User: The target is a HicB-like antitoxin domain-containing protein from Gammaproteobacteria.

Target sequence: MPYPAHITTIDEENGQKAHRIEIGDFDNLHVTATTKEEAVHRASEVLLRTLAIAAQKGERVPSPGALPVNDPDYIMICPLNPGSTPL

Starting antibody Fv, numbered sequentially along each chain: VH: EVQLVESGGGLVKPGGSLRLSCAASGFTFSDDDMHWVRQAPGKGLEWVSSIDWFEGRTYYADSVKGRFTISRDNSGNSLFLQMNSLRVEDTAVYYCARDERPISKDSKPENPGNWGQGTLVTVSS VL: QSVLTQTPSASGTPGQRVTISCSGSRSNIRDSYVYWFQQFPGAAPQLLIYRDNERPSGVPARFSGSKSDTSASLAISGLRSEDEAHYYCAAKDTSTGRMVFGGGTKVTVL

Predicted starting complex, target first:
Amino acid sequence: MPYPAHITTIDEENGQKAHRIEIGDFDNLHVTATTKEEAVHRASEVLLRTLAIAAQKGERVPSPGALPVNDPDYIMICPLNPGSTPL
Amino acid sequence: EVQLVESGGGLVKPGGSLRLSCAASGFTFSDDDMHWVRQAPGKGLEWVSSIDWFEGRTYYADSVKGRFTISRDNSGNSLFLQMNSLRVEDTAVYYCARDERPISKDSKPENPGNWGQGTLVTVSS
Amino acid sequence: QSVLTQTPSASGTPGQRVTISCSGSRSNIRDSYVYWFQQFPGAAPQLLIYRDNERPSGVPARFSGSKSDTSASLAISGLRSEDEAHYYCAAKDTSTGRMVFGGGTKVTVL
Repeated sequence: MPYPAHITTIDEENGQKAHRIEIGDFDNLHVTATTKEEAVHRASEVLLRTLAIAAQKGERVPSPGALPVNDPDYIMICPLNPGSTPL
Repeated sequence: EVQLVESGGGLVKPGGSLRLSCAASGFTFSDDDMHWVRQAPGKGLEWVSSIDWFEGRTYYADSVKGRFTISRDNSGNSLFLQMNSLRVEDTAVYYCARDERPISKDSKPENPGNWGQGTLVTVSS
Repeated sequence: QSVLTQTPSASGTPGQRVTISCSGSRSNIRDSYVYWFQQFPGAAPQLLIYRDNERPSGVPARFSGSKSDTSASLAISGLRSEDEAHYYCAAKDTSTGRMVFGGGTKVTVL
């Protein structure tokens, strides 16, 4: 089940640029990486781990929100196999 | 029952070093962000450092950056603060704090915020 | 200097309502969750309010949190002598990823 996520470019404290992905349907769930491709991979992994924690605790997960139309800063994050190839 | 127990405080001269530890129990340590917060005698709370649960990203107050290092050992349920180049103004009670991360906005965390009882660090010549 | 600005003190008689303010900025109070902590003399702080206005189990309903724009408030209704303590607001600053605290408010029960 994919979730919409907001991707932004941020400046690290060391002056380097990074990509931050926030999965807004969850409470404060985000990752950061130096490349967009790695940030997407980490977002998929953190989402998968969060779903696993919810299942272990017997907690419900939020339903995915709608992907904002015509906003290039929003992407879909799939909690599938980390390191899966683009399909 | 959630417990956080700090240790490693003591008296040290300026320029010295100390390593603080926080032993955690009663929750899944690896699922939560962890923090160090200090309180100088007669003063308010001052955030010192944080380490996140997933990526292990570290954050530091400007007053300690470059001198303090936060770390965690998830298999040993422990949080650490390595304090180097200590100054008199670092004198404080140091608290270990936990922030239980709810899954969603509708989730009710069982124990949404916990503090240890603190360990005293005195930096004095 | 604390990043969040709190009134340094507040007082009331038993039964009264006391309100504590906490002022910050867009990157913390407005765009992030506000926490409130209660601290008695000689003790560690304890969480009183999280997610702006939610109470953990065991915190009495007479404590309530609210937030408007860059300002947050803690209200204590039905003030009791055991409410005499220091109260701190805190939030994550989304621009830096750092936690920020207010300077604290001493509540005195007259």

All structures and binding effects here are computed rather than measured.

Predict the consequence of VH Phe54Val/Pro102Ile for target engagement.

Expert: Predicted engagement is far weaker. In the starting design, VH Phe54 in CDR-H2 lies against target Val31, Glu45, Val46 and Arg49, while VH Pro102 in CDR-H3 touches target Asp27. The variant cannot be placed reliably, perhaps because valine covers less surface than the ring.

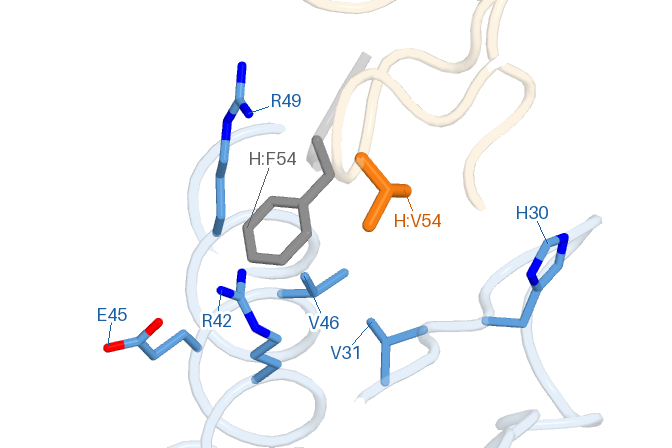
VH Phe54Val near target Val31, Glu45 and Val46, with the old side chain gray, the new orange and target residues blue. The close-ups each come from a single predicted structure, whose polar contacts are dashed; the text goes by what most predictions agree on, which may be fewer bonds.

User: Would VH Asp31Met/Lys105Ser make the complex more or less stable?

Expert: Much less stable, as modelled. VH Asp31 in CDR-H1 rests on target Ile53, and VH Lys105 in CDR-H3 only grazes target Gly24. These modest contacts do not explain why no dependable binding mode remains.

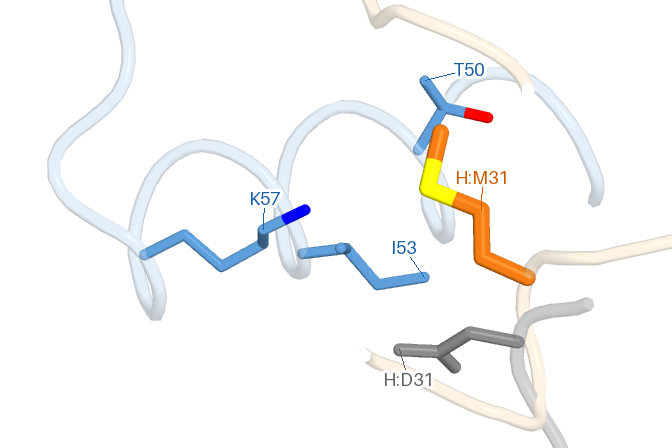
VH Asp31Met beside target Thr50, Ile53 and Lys57.

User: Is VL Arg98Gln/Met99Trp worth pursuing for binding?

Expert: Yes, it is predicted to bind better and becomes the incumbent, the design that further mutations build on. In CDR-L3, VL position 98 gives up its salt bridge to target Glu13, and neither new residue makes lasting target contact. VH Arg57 also leaves target Thr32, so the contacts do not explain the gain.

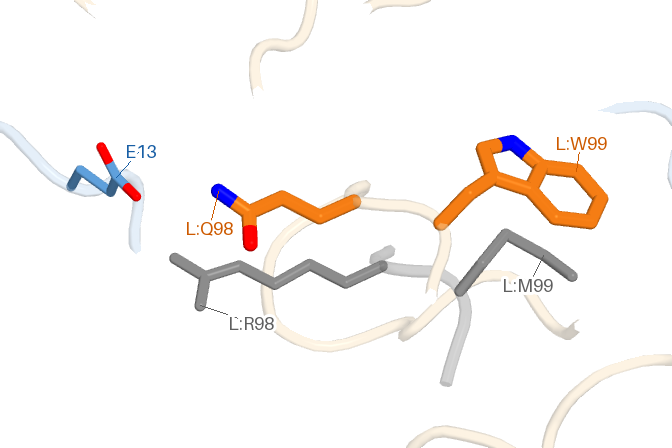
VL Arg98Gln/Met99Trp with target Glu13.

User: What does VH Phe54Ile with VL Arg51Tyr do to engagement?

Expert: It is expected to weaken sharply. The VH ring against target Val31, Glu45 and Val46 disappears, as does the CDR-L2 charge that pairs with target Asp27 in the incumbent. Either loss could explain the uncertain placement.

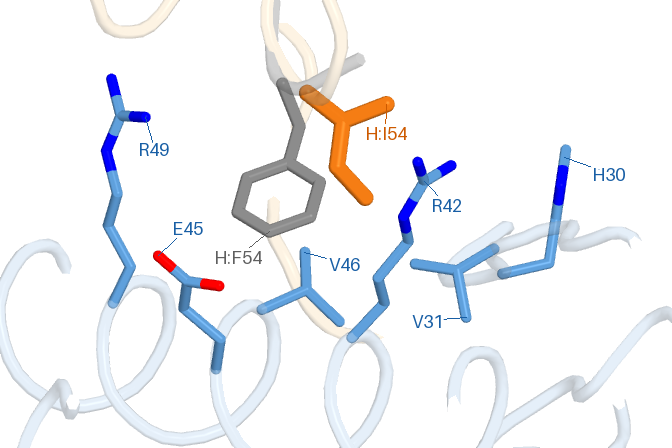
VH Phe54Ile overlaid on the earlier design's pose, near target Val31, Glu45 and Val46.

User: If VH Phe54Val/Glu55Gly goes in, how stable is the complex?

Expert: Far less stable, by prediction. VH Glu55 touches target Val31, hydrogen-bonds to the target Thr32 backbone and pairs with target Arg42. Removing its side chain and the neighbouring ring probably strips CDR-H2 of much of its grip, and no clear pose emerges.

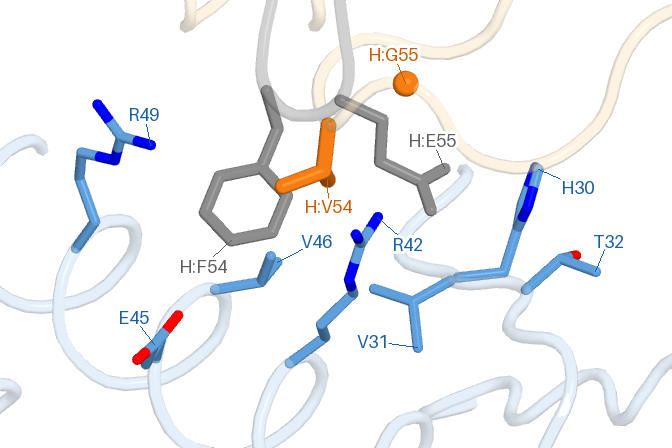
VH Phe54Val/Glu55Gly near target Val31, Thr32 and Arg42.

User: Is VH Asp31Asn/Ser104Arg worth pursuing?

Expert: Not for binding, which is predicted to be about unchanged, so the incumbent stays. In CDR-H3, VH Arg104 keeps serine's contact with target Pro62, adding a salt bridge to target Glu59 and a hydrogen bond to the target Arg60 backbone, though near that residue's like charge. VH Asn31 trades the incumbent's salt bridge with target Arg49 for a hydrogen bond to target Gln56. Gains and losses may cancel.

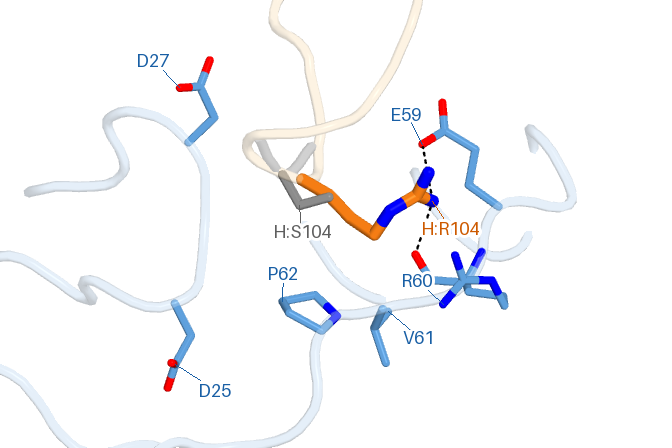
VH Ser104Arg beside target Glu59, Arg60 and Pro62.

User: Predict engagement for VH Asp31Val/Ser104Met.

Expert: Computed engagement is far weaker. Valine cannot form the salt bridge to target Arg49, and methionine puts a long nonpolar chain where serine meets target Pro62 amid charged residues. Without a trustworthy pose, both explanations are tentative.

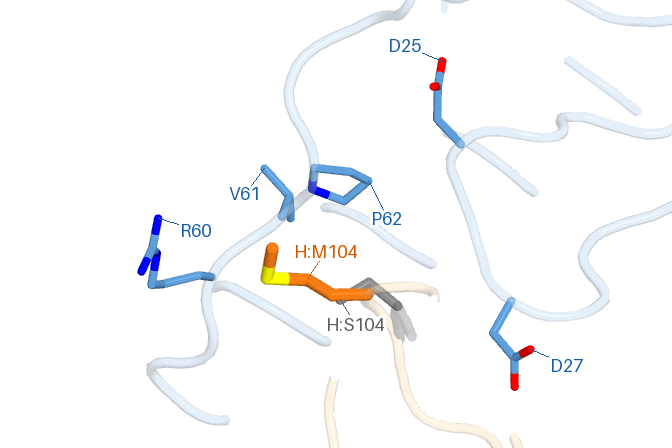
VH Ser104Met near target Asp27, Arg60 and Pro62.

User: Would VH Ile103Val/Ser107Asp raise or lower the complex's stability?

Expert: Predicted stability is lower. In CDR-H3, the shorter VH Val103 keeps its backbone hydrogen bond with target Asp27 but no longer reaches target Ile53. VH Asp107 replaces a hydrogen bond to target Glu59 with likely repulsion, and VL Tyr33 loses its hold on target Asp27.

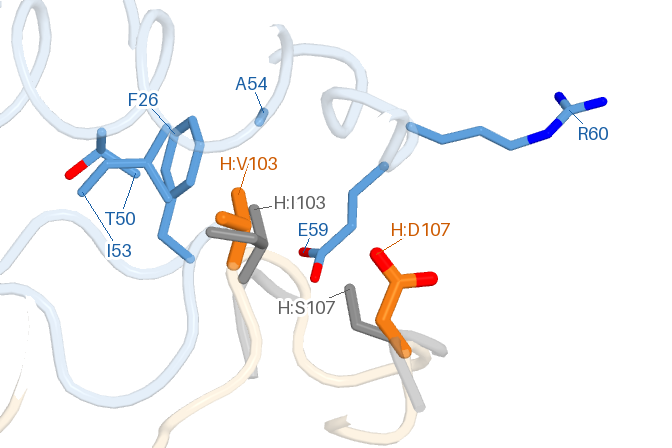
VH Ile103Val/Ser107Asp with target Phe26, Ile53 and Glu59.

User: Is VH Phe54Pro with VL Gln98Arg worth taking further?

Expert: No, it is predicted to bind far worse. Proline removes the aromatic contact with target Val31, Glu45 and Val46 and may distort CDR-H2. Even with the original VL arginine restored, the variant finds no convincing position on the target.

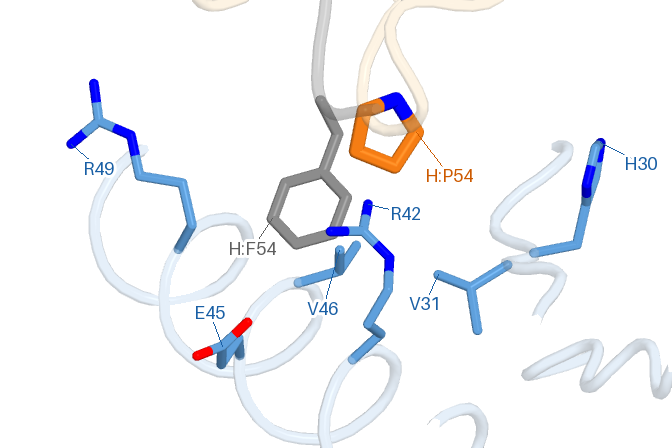
VH Phe54Pro near target Val31, Glu45 and Val46.

User: How does VH Ser104Arg/Gly113Phe affect engagement?

Expert: Predicted engagement is stronger, making this the incumbent. VH Arg104 again reaches target Glu59 and the target Arg60 backbone, now without the close like charge, while VH Phe113 in CDR-H3 has no persistent target contact. VH Trp53 and Phe54 gain backbone hydrogen bonds to target Arg49, although VH Asp31 loses its salt bridge and VH Glu55 its hydrogen bond. The arginine plausibly helps, but no trial tests it alone.

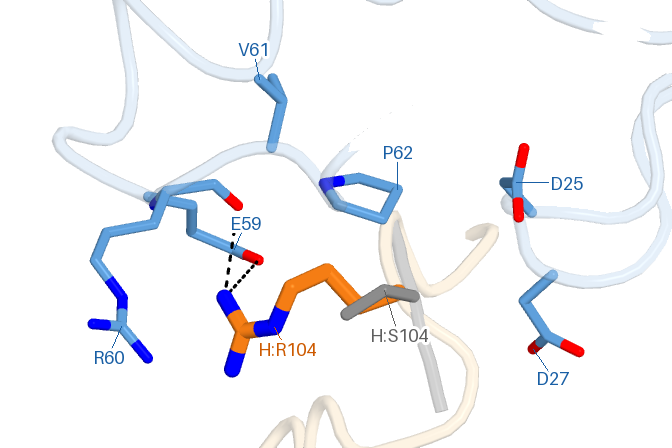
VH Ser104Arg among target Glu59, Arg60 and Pro62.

User: With VL Arg51Lys/Gln98Arg, is the complex more or less stable?

Expert: More stable, as modelled, and this becomes the incumbent. VL Lys51 preserves the salt bridge to target Asp27, and VL Arg98 restores the one to target Glu13. VH Asp31 and Glu55 recover their contacts, while the new CDR-H2 backbone bonds disappear. Better charge pairing is a likely reason, though neither mutation is isolated.

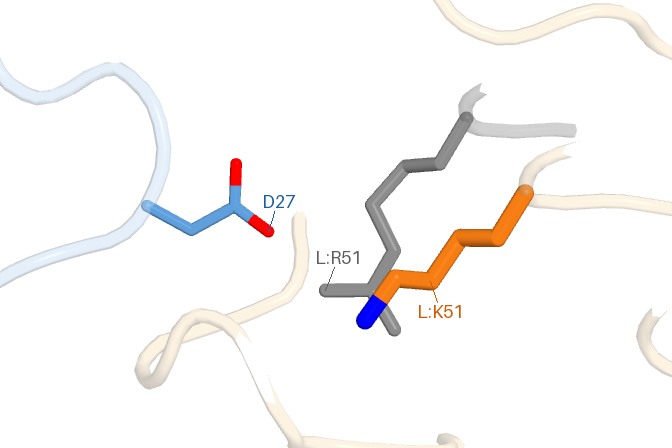
VL Arg51Lys beside target Asp27.

User: Does VH Ile103Ser/Lys105Tyr merit pursuing?

Expert: No, predicted binding is much worse. VH Ile103 nestles against target Phe26, Ile53, Ala54 and Glu59, a largely nonpolar patch that small, polar serine probably fills poorly. Tyrosine may also disturb VH Lys105's hydrogen bond to the target Gly24 backbone and its contacts with target Phe26 and Asp27. The variant's pose is unresolved.

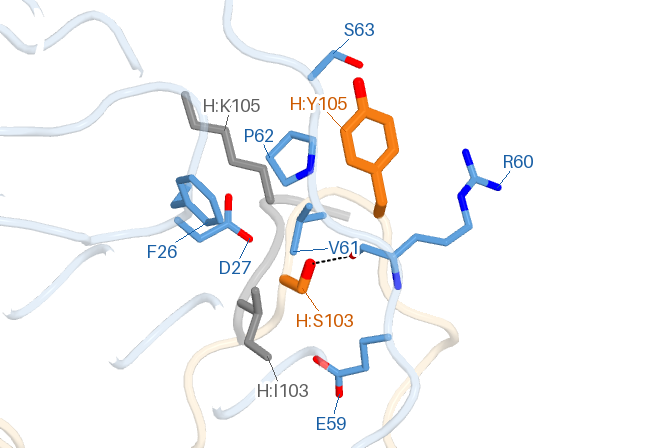
VH Ile103Ser/Lys105Tyr near target Phe26, Asp27 and Glu59.

User: Predict the effect of VH Pro102Lys/Lys105Arg on engagement.

Expert: Far weaker engagement is expected. Both new residues still touch target Asp27, but neither forms a salt bridge. VH position 105 loses target Phe26, VH Ser107 loses target Glu59, and VL Tyr33 loses target Asp27, suggesting that the fit around CDR-H3 shifts.

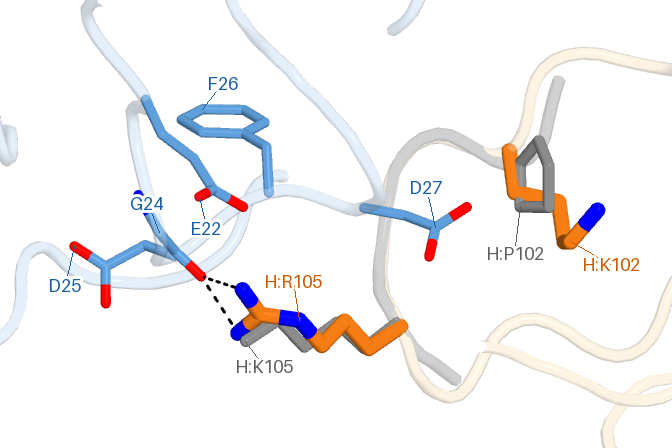
VH Pro102Lys/Lys105Arg with target Gly24, Phe26 and Asp27.

User: Would VH Phe54Ile with VL Lys51Asn give a more or less stable complex?

Expert: Much less stable, by prediction. Neutral asparagine cannot keep the salt bridge to target Asp27, and branched isoleucine probably replaces the flat ring poorly against target Val31, Glu45 and Val46. No reliable structure is available to separate the effects.

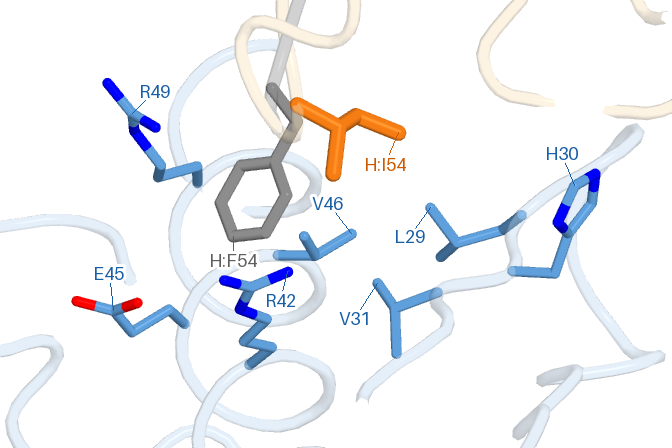
VH Phe54Ile near target Val31, Glu45 and Val46.

User: Is VH Asp31Lys/Ile103Asp worth pursuing for binding?

Expert: No, it is computed to bind far worse. Lysine puts a positive charge where aspartate pairs with target Arg49, and VH Asp103 brings a negative one to the patch around target Phe26 and Ala54. Repulsion and the cost of burying a charge could explain why no pose is dependable.

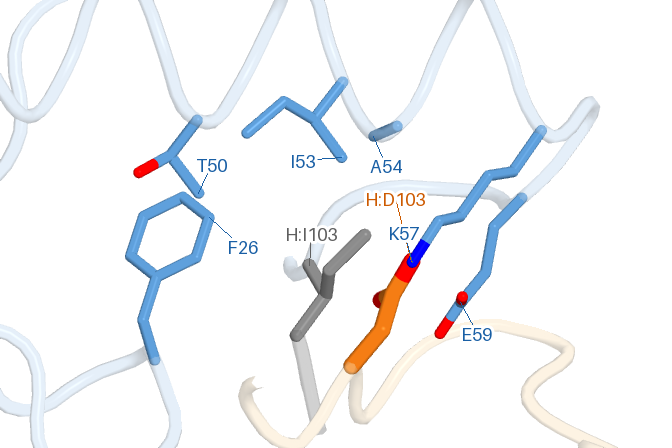
VH Ile103Asp overlaid on the earlier design's pose, near target Phe26, Ile53 and Ala54.

User: What happens to engagement with VH Phe54Tyr/Ile103Val?

Expert: It is predicted to weaken. VH Tyr54 keeps the ring contacts and adds hydrogen bonds to target Glu45 and the target Arg42 backbone, but VH Val103 again falls short of target Ile53. The lost packing may outweigh those bonds, or the hydroxyl may carry its own cost.

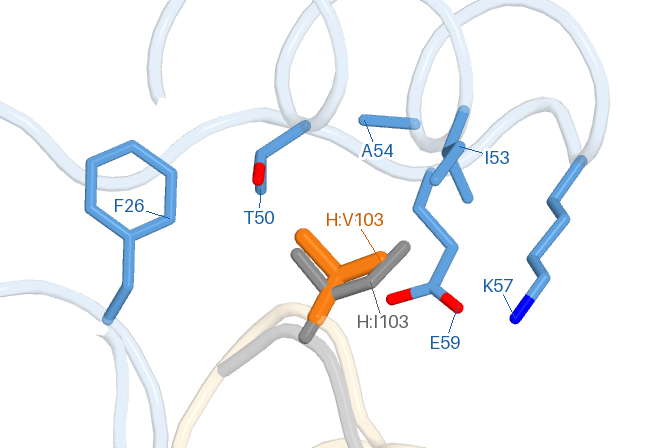
VH Ile103Val beside target Phe26, Ile53 and Ala54.

User: If VH Ser30Glu/Pro102Tyr goes in, is the complex more or less stable?

Expert: About equally stable, as modelled, so the incumbent stays. VH position 30 in CDR-H1 hydrogen-bonds to target Arg49 through its backbone, which either residue can supply. VH Tyr102 touches target Asp27 as proline does.

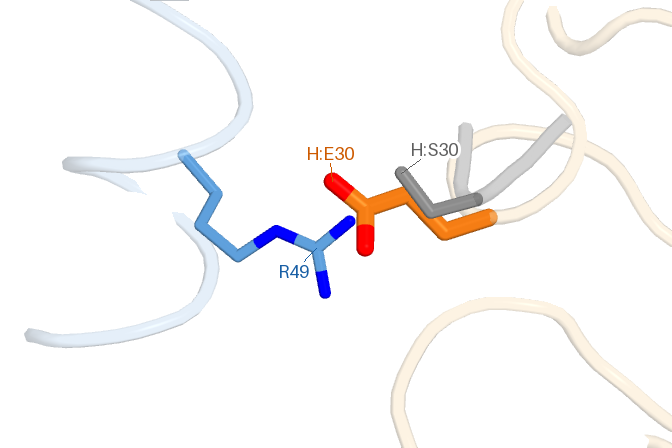
VH Ser30Glu beside target Arg49.

User: Which design is best overall?

Expert: The incumbent, with VH Ser104Arg/Gly113Phe and VL Arg51Lys/Met99Trp, is predicted to bind far better than the start, and its interface is confidently modelled. VL position 98 is back to arginine.

Final sequence: VH: EVQLVESGGGLVKPGGSLRLSCAASGFTFSDDDMHWVRQAPGKGLEWVSSIDWFEGRTYYADSVKGRFTISRDNSGNSLFLQMNSLRVEDTAVYYCARDERPIRKDSKPENPFNWGQGTLVTVSS VL: QSVLTQTPSASGTPGQRVTISCSGSRSNIRDSYVYWFQQFPGAAPQLLIYKDNERPSGVPARFSGSKSDTSASLAISGLRSEDEAHYYCAAKDTSTGRWVFGGGTKVTVL

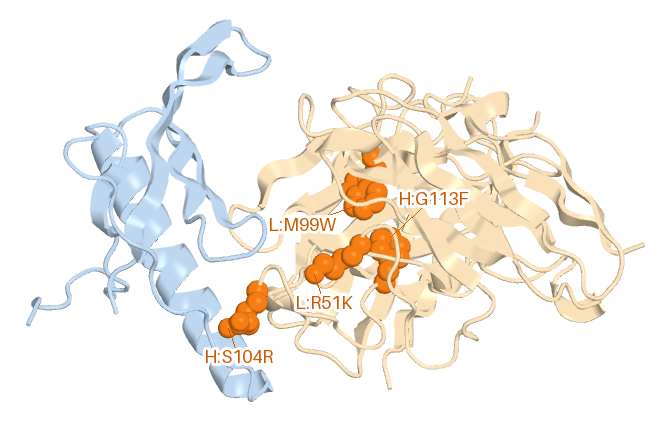
The final complex, with the target pale blue, the binder pale orange and side chains that differ from the start as orange spheres.

User: What does this target want from a binder?

Expert: The predictions favor two hydrophobic anchors. One is aromatic, with VH Trp53 and Phe54 together covering target Val31, Val46 and Ile53. The other is VH Ile103, which sits against target Phe26, Ile53 and Ala54 while its backbone pairs with that of target Asp27.

Around these, they favor complementary charges. Acidic VH Asp31, Glu55 and Glu100 meet target Arg49, Arg42 and Lys57, respectively. Basic VH Arg57 meets target Glu12, VH Lys65 and VL Arg98 meet target Glu13, and VL Lys51 joins VL Tyr33 at target Asp27. Arginine suits VH position 104, although in the final model it keeps only its contact with target Pro62.

The predictions argue against shrinking either anchor, making VH Ile103 polar, neutralizing VL position 51 or placing an acid beside target Glu59. Every trial pairs two mutations, so these preferences for single positions remain inferences.